The target was a thioredoxin family protein from Flavobacteriia.

Target sequence: MSKFGELIDAQVPVLIDFFTEWHEQSISMNETIRHVAAALGDKARVIKIDVDKNKELAEALRIKGLPTFMIYKNGQMVWRQSGEFDANTLITIIQEQA

Starting binder sequence: NKFMTKEQRELIEKIIQEVINVLVKIVPYDDDVLVYNGGKPKKLKKKEGKGKGKDKEFVKEIIKLLKKAEKDPENMEEILQKIRRIIRDFLSQ

Co-folded model of the target and the binder:
């Protein structure tokens, strides 16, 4: 039973990067996400989800643009935005949720 | 002709958000997911199970009903309440 609810059930903020392997702008976020995860360490959970391989989830979340980022806290979505972001911006937004 | 107050519109939007929030939590993820805990990436493998197809079909049907509700403002609240009952009954099995 591998459900999305299990991924977002954490005691720290959860950042989710919705991407696809063939979309250039979403691929360009790989290094940014690595930087964010390294900078935040145990203070956040960072997840990458391929929308082509998780179509029901992407549709349920109404993902329309890529990349799409979401932040969950205490099982609730507290922020979502489509488009590219630099690492410092994402880190700042996540820390504001903590 | 139905009159919808500001309070009624806010209630309907709250019900929509509650339905989406419940629905997304039960959606299975279909492939390995990359998770960073403590800055170290770990691939979470999906668990194999015979019931995964049933959950996917249930989610697809609920999404279809939500889209129907969005296109039918006159009956939207009724359809959304029906969806909440259907999800509750599914989760209690």
């Amino acid at each position: 039973m591998s459900k999305f609810g299990e991924l977002i059930d954490a005691q720290v903020p959860v950042l989710i990067d919705f991407f696809t392997e063939w979309h250039e702008q979403s691929i360009s976020m790989n290094e940014t996400i690595r930087h964010v995860a390294a900078a935040l360490g145990d203070k956040a959970r960072v997840i990458k989800i391929d929308v082509d391989k998780n179509k029901e989830l992407a549709e349920a979340l109404r993902i329309k643009g890529l990349p799409t980022f979401m932040i969950y806290k205490n099982g609730q979505m507290v922020w979502r935005q489509s488009g590219e972001f630099d690492a410092n911006t994402l880190i700042t937004i996540i820390q504001e949720q903590a | 002709n139905k009159f919808m107050t500001k309070e009624q519109r806010e209630l309907i939007e709250k019900i929509i958000q509650e339905v989406i929030n419940v629905l997304v939590k039960i959606v299975p993820y279909d492939d390995d997911v990359l998770v960073y805990n403590g800055g170290k990436p770990k691939k979470l493998k999906k668990k194999e199970g015979k019931g995964k197809g049933k959950d996917k079909e249930f989610v697809k049907e609920i999404i279809k009903l939500l889209k129907k509700a969005e296109k039918d403002p006159e009956n939207m609240e009724e359809i959304l309440q029906k969806i909440r009952r259907i999800i509750r009954d599914f989760l209690s099995q």

All structures and changes in binding described here were computed, not measured.

The first candidate, K45S, was predicted to bind as strongly as the starting design. Neither lysine nor serine at this binder loop position kept a lasting contact with the target, so the lost charge and length apparently mattered little. The starting design remained the incumbent, the best design so far.

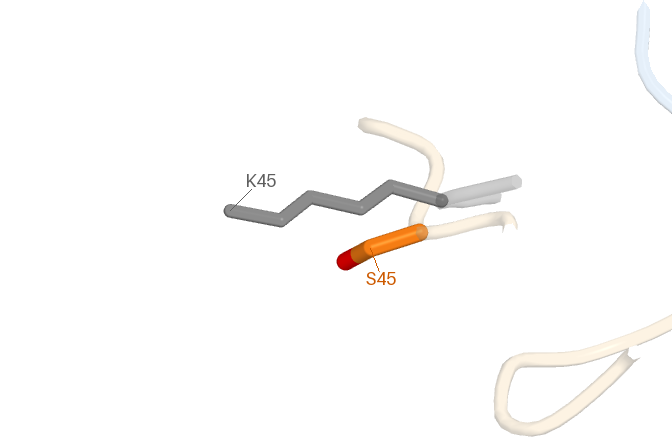
K45S, with no target residue near enough to draw; close-ups show the old side chain in gray, the new one in orange and target residues in blue. The close-ups each come from a single predicted structure, whose polar contacts are dashed; the text goes by what most predictions agree on, which may be fewer bonds.

The K25M candidate was built from the incumbent and was computed to be neither stronger nor weaker. In the binder's first helix, K25 had formed a backbone hydrogen bond with target G5, whereas methionine lay against that glycine. One modest contact seemed to offset the other, and K25 was retained.

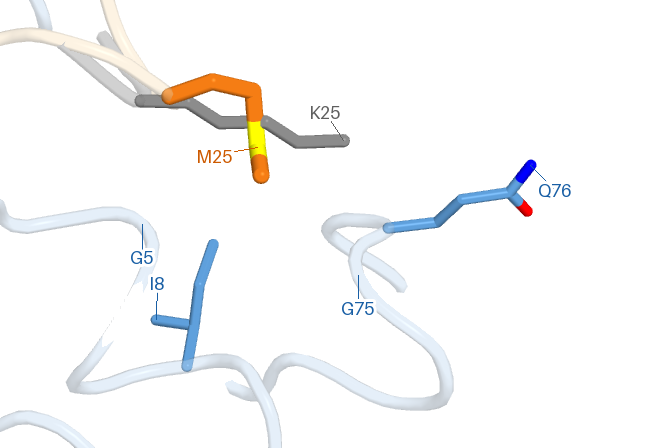
K25M with target G5, I8, G75 and Q76.

With I26V, predicted engagement with the target remained steady. Both side chains at this first-helix position only grazed target K3. Nearby, the backbone hydrogen bond to target G5 moved from binder K25 to V24, and a few other contacts shifted without net benefit. The incumbent was unchanged.

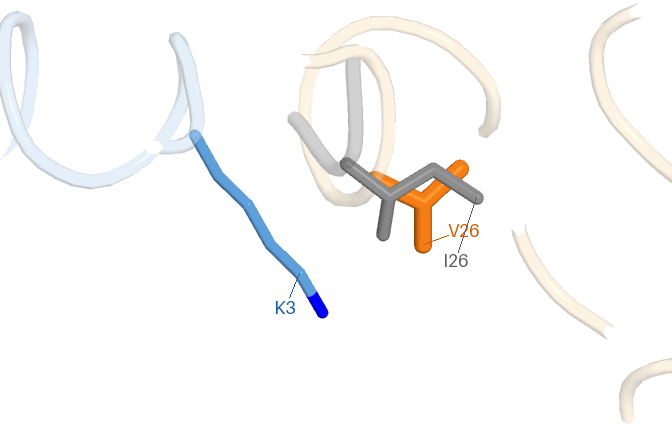
I26V beside target K3.

The D32N+K50S candidate was predicted to bind more strongly. D32, in the loop before the binder's first strand, had made no sustained contact. Asparagine hydrogen-bonded to target E21 and D50, paired its backbone with that of D50, and rested against D50 and K53. A neutral amide can donate hydrogen bonds to carboxylates that would repel aspartate, which plausibly explained the gain. Binder S50, in another loop, merely brushed target M1, but neither replacement was tested alone. Both entered the new incumbent.

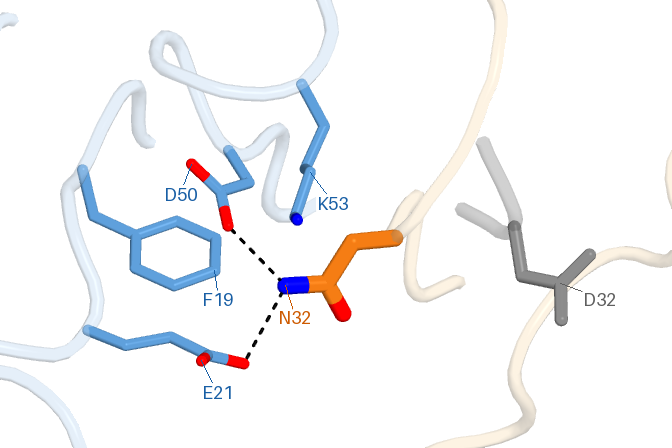
D32N among target F19, E21, D50 and K53.

V33Q+K56Y, built from that incumbent, was a far weaker binder in the prediction. In the binder's first strand, glutamine kept valine's contact with target I49 and added a hydrogen bond to the backbone of target D50. In the second helix, tyrosine leaned against and hydrogen-bonded to target E56, which lysine had only skimmed. However, binder N32 lost its bond to target E21 and its backbone pairing with D50, and binder D31 lost its bond to target N54. The new contacts may have come at the expense of this loop's fit, though the responsible replacement was not isolated. Both were discarded.

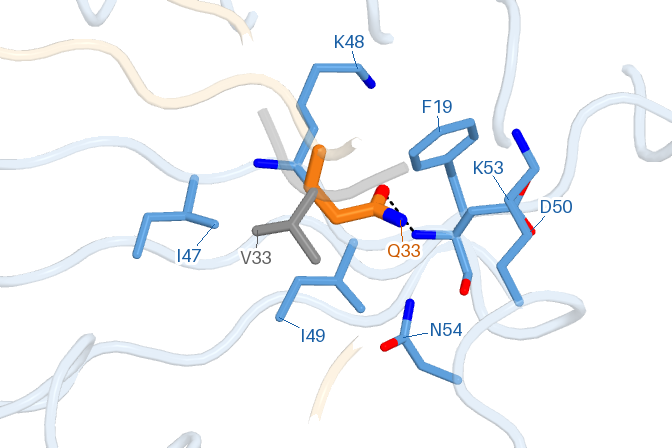
V33Q with target I49, D50 and neighboring residues.

For Y29S+V35F, predicted engagement faded. Binder Y29, in the loop after the first helix, had covered target S2, K3 and L7 and paired its backbone with S2. Serine offered only a hydrogen bond to the backbone of target F4, and binder V27 lost its own backbone bond to that residue. In the strand, F35 settled against target R45 and I47, improving on valine's slight contact. Loss of the large side chain at position 29 was a plausible cause, although F35 could have contributed. The incumbent stood.

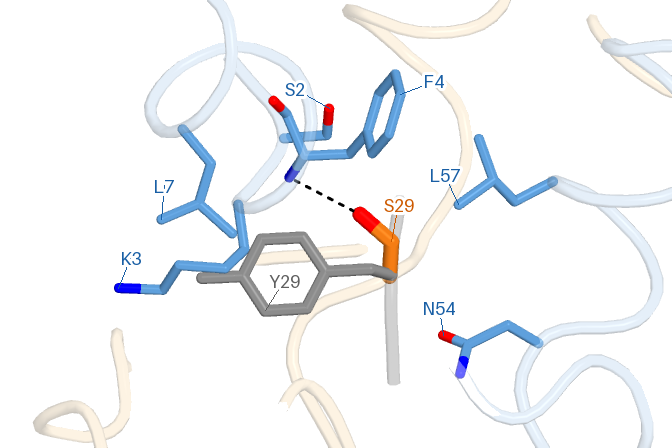
Y29S with target S2, K3, F4 and L7.

The G51V+I62G candidate was expected to bind about as strongly as the incumbent. Valine in the binder loop came only lightly against target K3, and position 62 in the second helix had no persistent target contact before or after. Glycine generally destabilizes helices, but no cost appeared in this comparison. Neither replacement was kept.

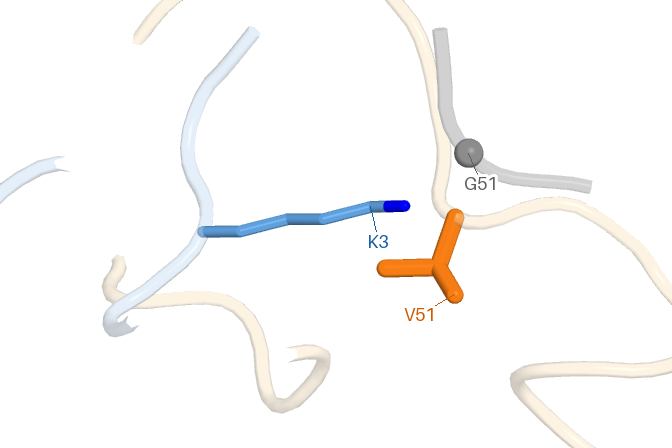
G51V near target K3.

V35W+L44Y was built from the same incumbent and was predicted to be a far weaker binder. Binder V35 in the strand had lain at the margin of target V46 and I47, and binder L44 in a loop had just reached target L7. The candidate could not be placed reliably on the target, so its contacts could not be interpreted. Two bulky rings may have crowded the interface or disturbed the binder's fold. Both were dropped.

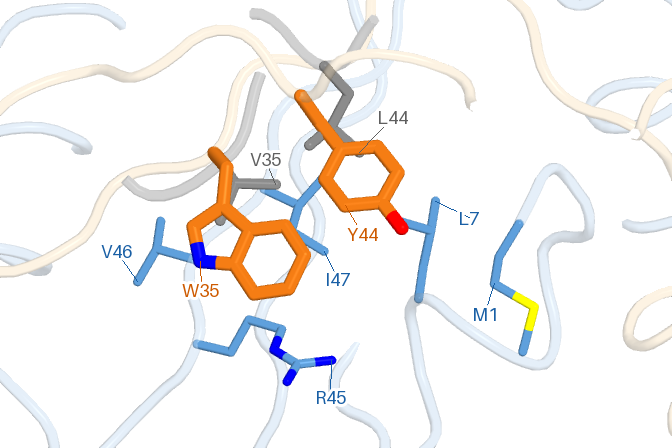
V35W+L44Y with target M1, L7, R45, V46 and I47.

With L34F+K47E, predicted engagement intensified. In the binder's first strand, phenylalanine preserved leucine's backbone pairing and side-chain contact with target K48, and also reached target F19. The larger ring probably suited this aromatic neighbor by burying more nonpolar surface. Loop residue 47 went from a faint contact with target S2 to none that lasted, although an effect of its reversed charge could not be excluded. The pair was carried forward.

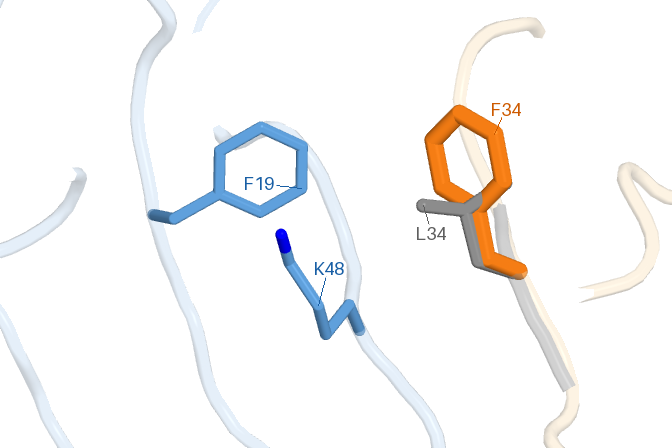
L34F with target F19 and K48.

The V24E candidate was predicted to bind more strongly than this new incumbent. Valine in the first helix had contacted target F4, A60 and L61. Glutamate kept F4, exchanged the other two for I8 and Y72, and hydrogen-bonded to Y72. It also took over the backbone bond to target G5 from binder K25. The site appeared to suit a longer side chain, with a nonpolar stem to lie along hydrophobic residues and a polar tip to meet the tyrosine. E24 joined the incumbent.

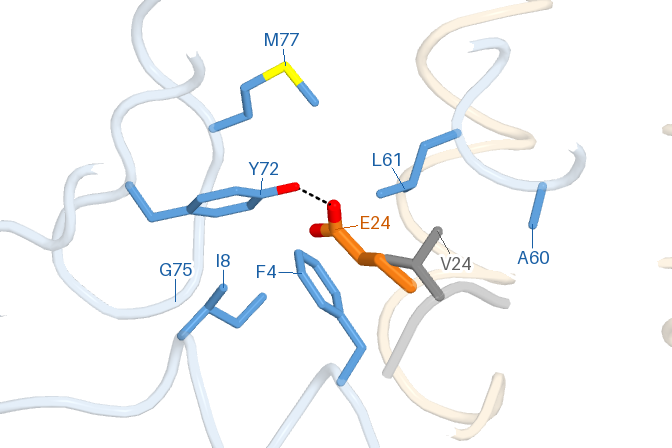
V24E among target F4, I8, A60, L61 and Y72.

E24D, built from that design, was computed to be the weaker binder. Aspartate preserved the hydrogen bonds to target G5 and Y72 and the contact with F4, but no longer reached I8. Because the charge was the same and the side chain was one methylene shorter, the result suggested that length mattered in addition to hydrogen bonding. E24 was retained.

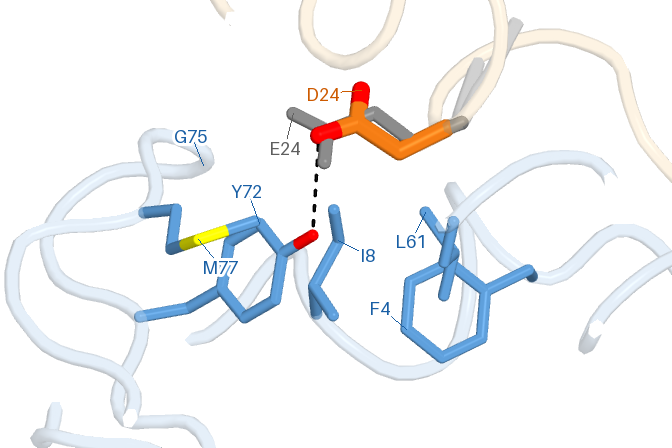
E24D with target F4, I8 and Y72.

For Y29L+V59I, predicted engagement held steady. Leucine reproduced the tyrosine's contacts with target S2, K3 and L7, including the backbone bond, and added F4. In the second helix, isoleucine touched target E56 less than valine had. Unless the two effects canceled, position 29 did not require a ring, and a sizable hydrophobic side chain could do what serine had not. The incumbent was kept.

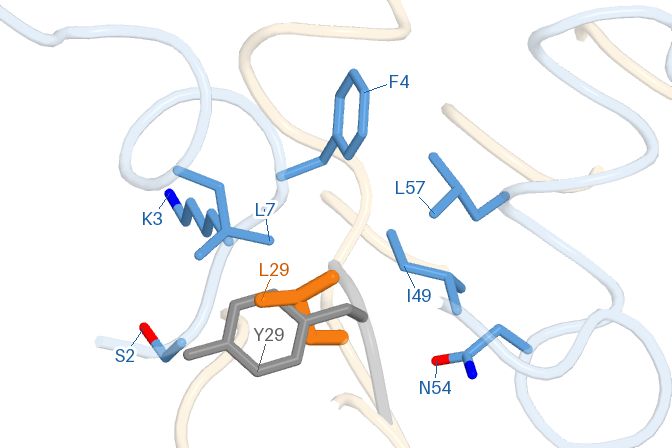
Y29L with target S2, K3, F4 and L7.

The E24Q+Y29F candidate was predicted to bind more strongly. Glutamine retained all of glutamate's contacts with target F4, G5, I8 and Y72, so these did not depend on a negative charge. Phenylalanine retained those of tyrosine and added target M1, while binder S50 gained a hydrogen bond to target S2. Removing a charge or a hydroxyl from hydrophobic surroundings could have lowered the cost of shedding water, but the two contributions were not separated. This candidate became the incumbent.

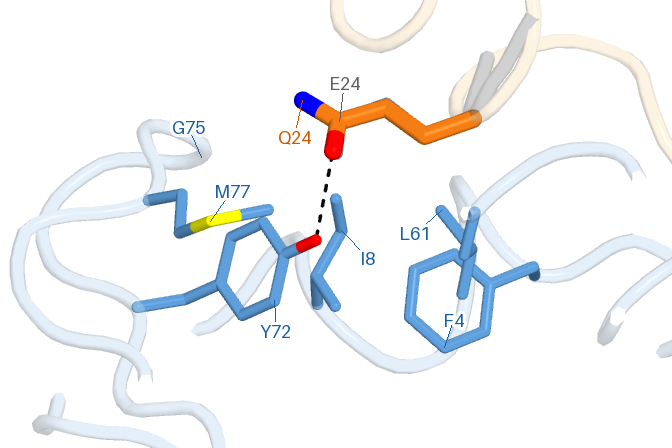
E24Q with target F4, I8 and Y72.

V35L+G39S was built from the new incumbent and was modeled as neither stronger nor weaker. Leucine in the strand made fuller contact with target R45 and I47, and serine in the following loop rested on target R34, which glycine had only approached. These added contacts brought no evident advantage, perhaps because they lay at the edge of the interface. Neither replacement was adopted.

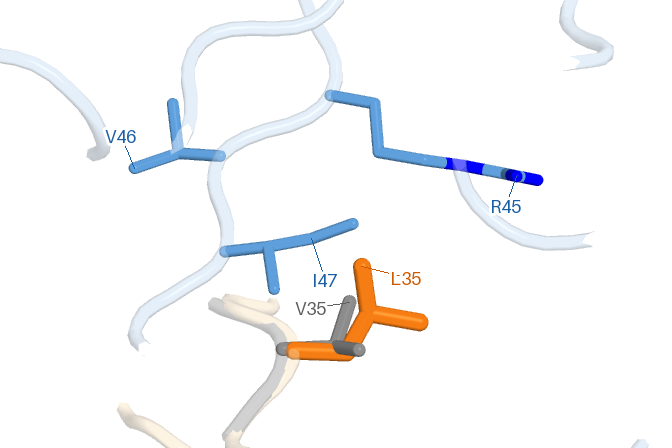
V35L with target R45, V46 and I47.

With I16A+N32K, predicted engagement was essentially unchanged. Alanine in the first helix still touched target R62, as isoleucine had. Lysine exchanged asparagine's side-chain hydrogen bonds for a salt bridge to target E21, and kept the backbone pairing with D50 and the contacts with D50 and K53. This fitted the inference that the target's acidic patch accepts a neutral or positive donor more readily than aspartate. The incumbent stayed in place.

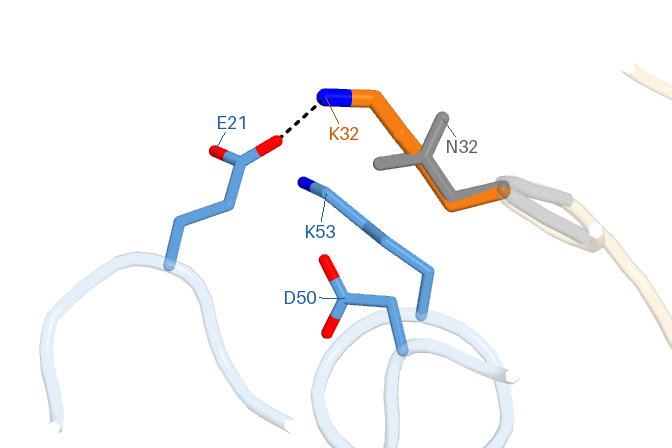
N32K with target E21, D50 and K53.

The E70Q candidate was predicted to bind less strongly. E70, in the binder's second helix, had formed salt bridges with target R62 and K64. Glutamine lost both and kept only a glancing contact with R62, and several contacts elsewhere also lapsed. Since the side chains are similar in size, the missing charge was the likely cause. E70 was retained.

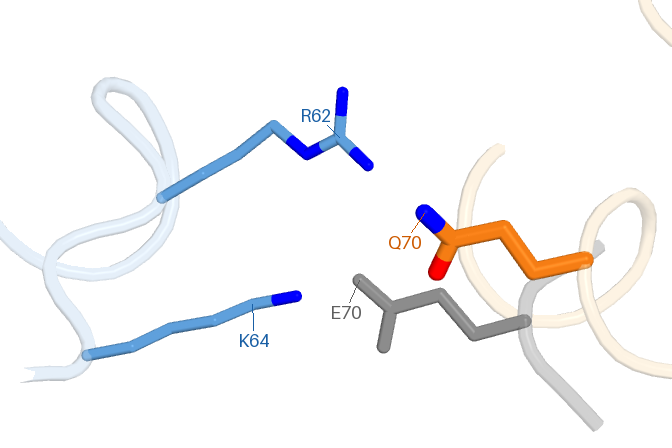
E70Q with target R62 and K64.

P28G+D30E, built from the incumbent, was predicted to be neither the stronger nor the weaker binder. Glycine, like proline, made only light contact with target S2, K3, F4 and L57. At position 30 in the same loop, the hydrogen bond to target N54 came from the binder's backbone, which probably explained why it survived the longer side chain. Neither replacement was kept.

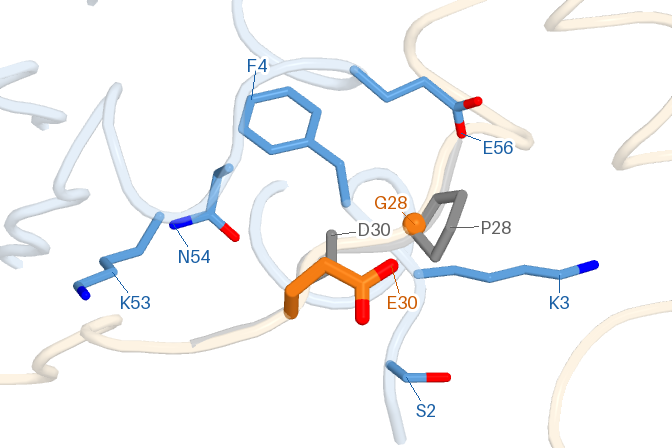
P28G+D30E with target S2, K3, F4, K53, N54 and E56.

The best design overall was therefore the E24Q+Y29F candidate, which differed from the start by V24Q+Y29F+D32N+L34F+K47E+K50S. It was predicted to bind far more strongly than the starting design, and its interface was modeled with confidence.

Final binder sequence: NKFMTKEQRELIEKIIQEVINVLQKIVPFDDNVFVYNGGKPKKLKKEEGSGKGKDKEFVKEIIKLLKKAEKDPENMEEILQKIRRIIRDFLSQ

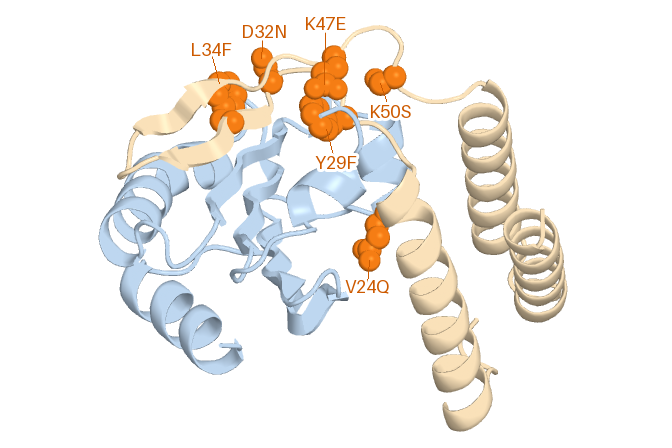
The final complex, with the target in pale blue, the binder in pale orange and side chains that differ from the start as orange spheres.

Taken together, the predictions favored a binder that joined backbone pairing to well-matched side chains. Binder N32, F34 and Y36 paired with target D50, K48 and V46, while binder Q24, V27 and F29 paired with target G5, F4 and S2. Position 24 did best with a side chain long enough to reach target I8 and polar enough to bond to Y72. Position 29 suited a large hydrophobic residue over the target's N-terminal segment. The preferred design also had a hydrogen-bond donor at 32 facing target E21 and D50, and an aromatic ring at 34 against target F19. Along the second helix, position 70 called for a negative charge opposite target R62 and K64, and binder K67 complemented target E59.

The predictions argued against shortening residue 24 to aspartate or neutralizing residue 70. With less certainty, because the replacements came in pairs, they also disfavored aspartate at 32, serine at 29, large aromatic rings at 35, and changes that disturbed the loop bonds of residues 31 and 32. Replacements at lightly engaged positions such as 26, 28, 45 and 51 offered no predicted gain.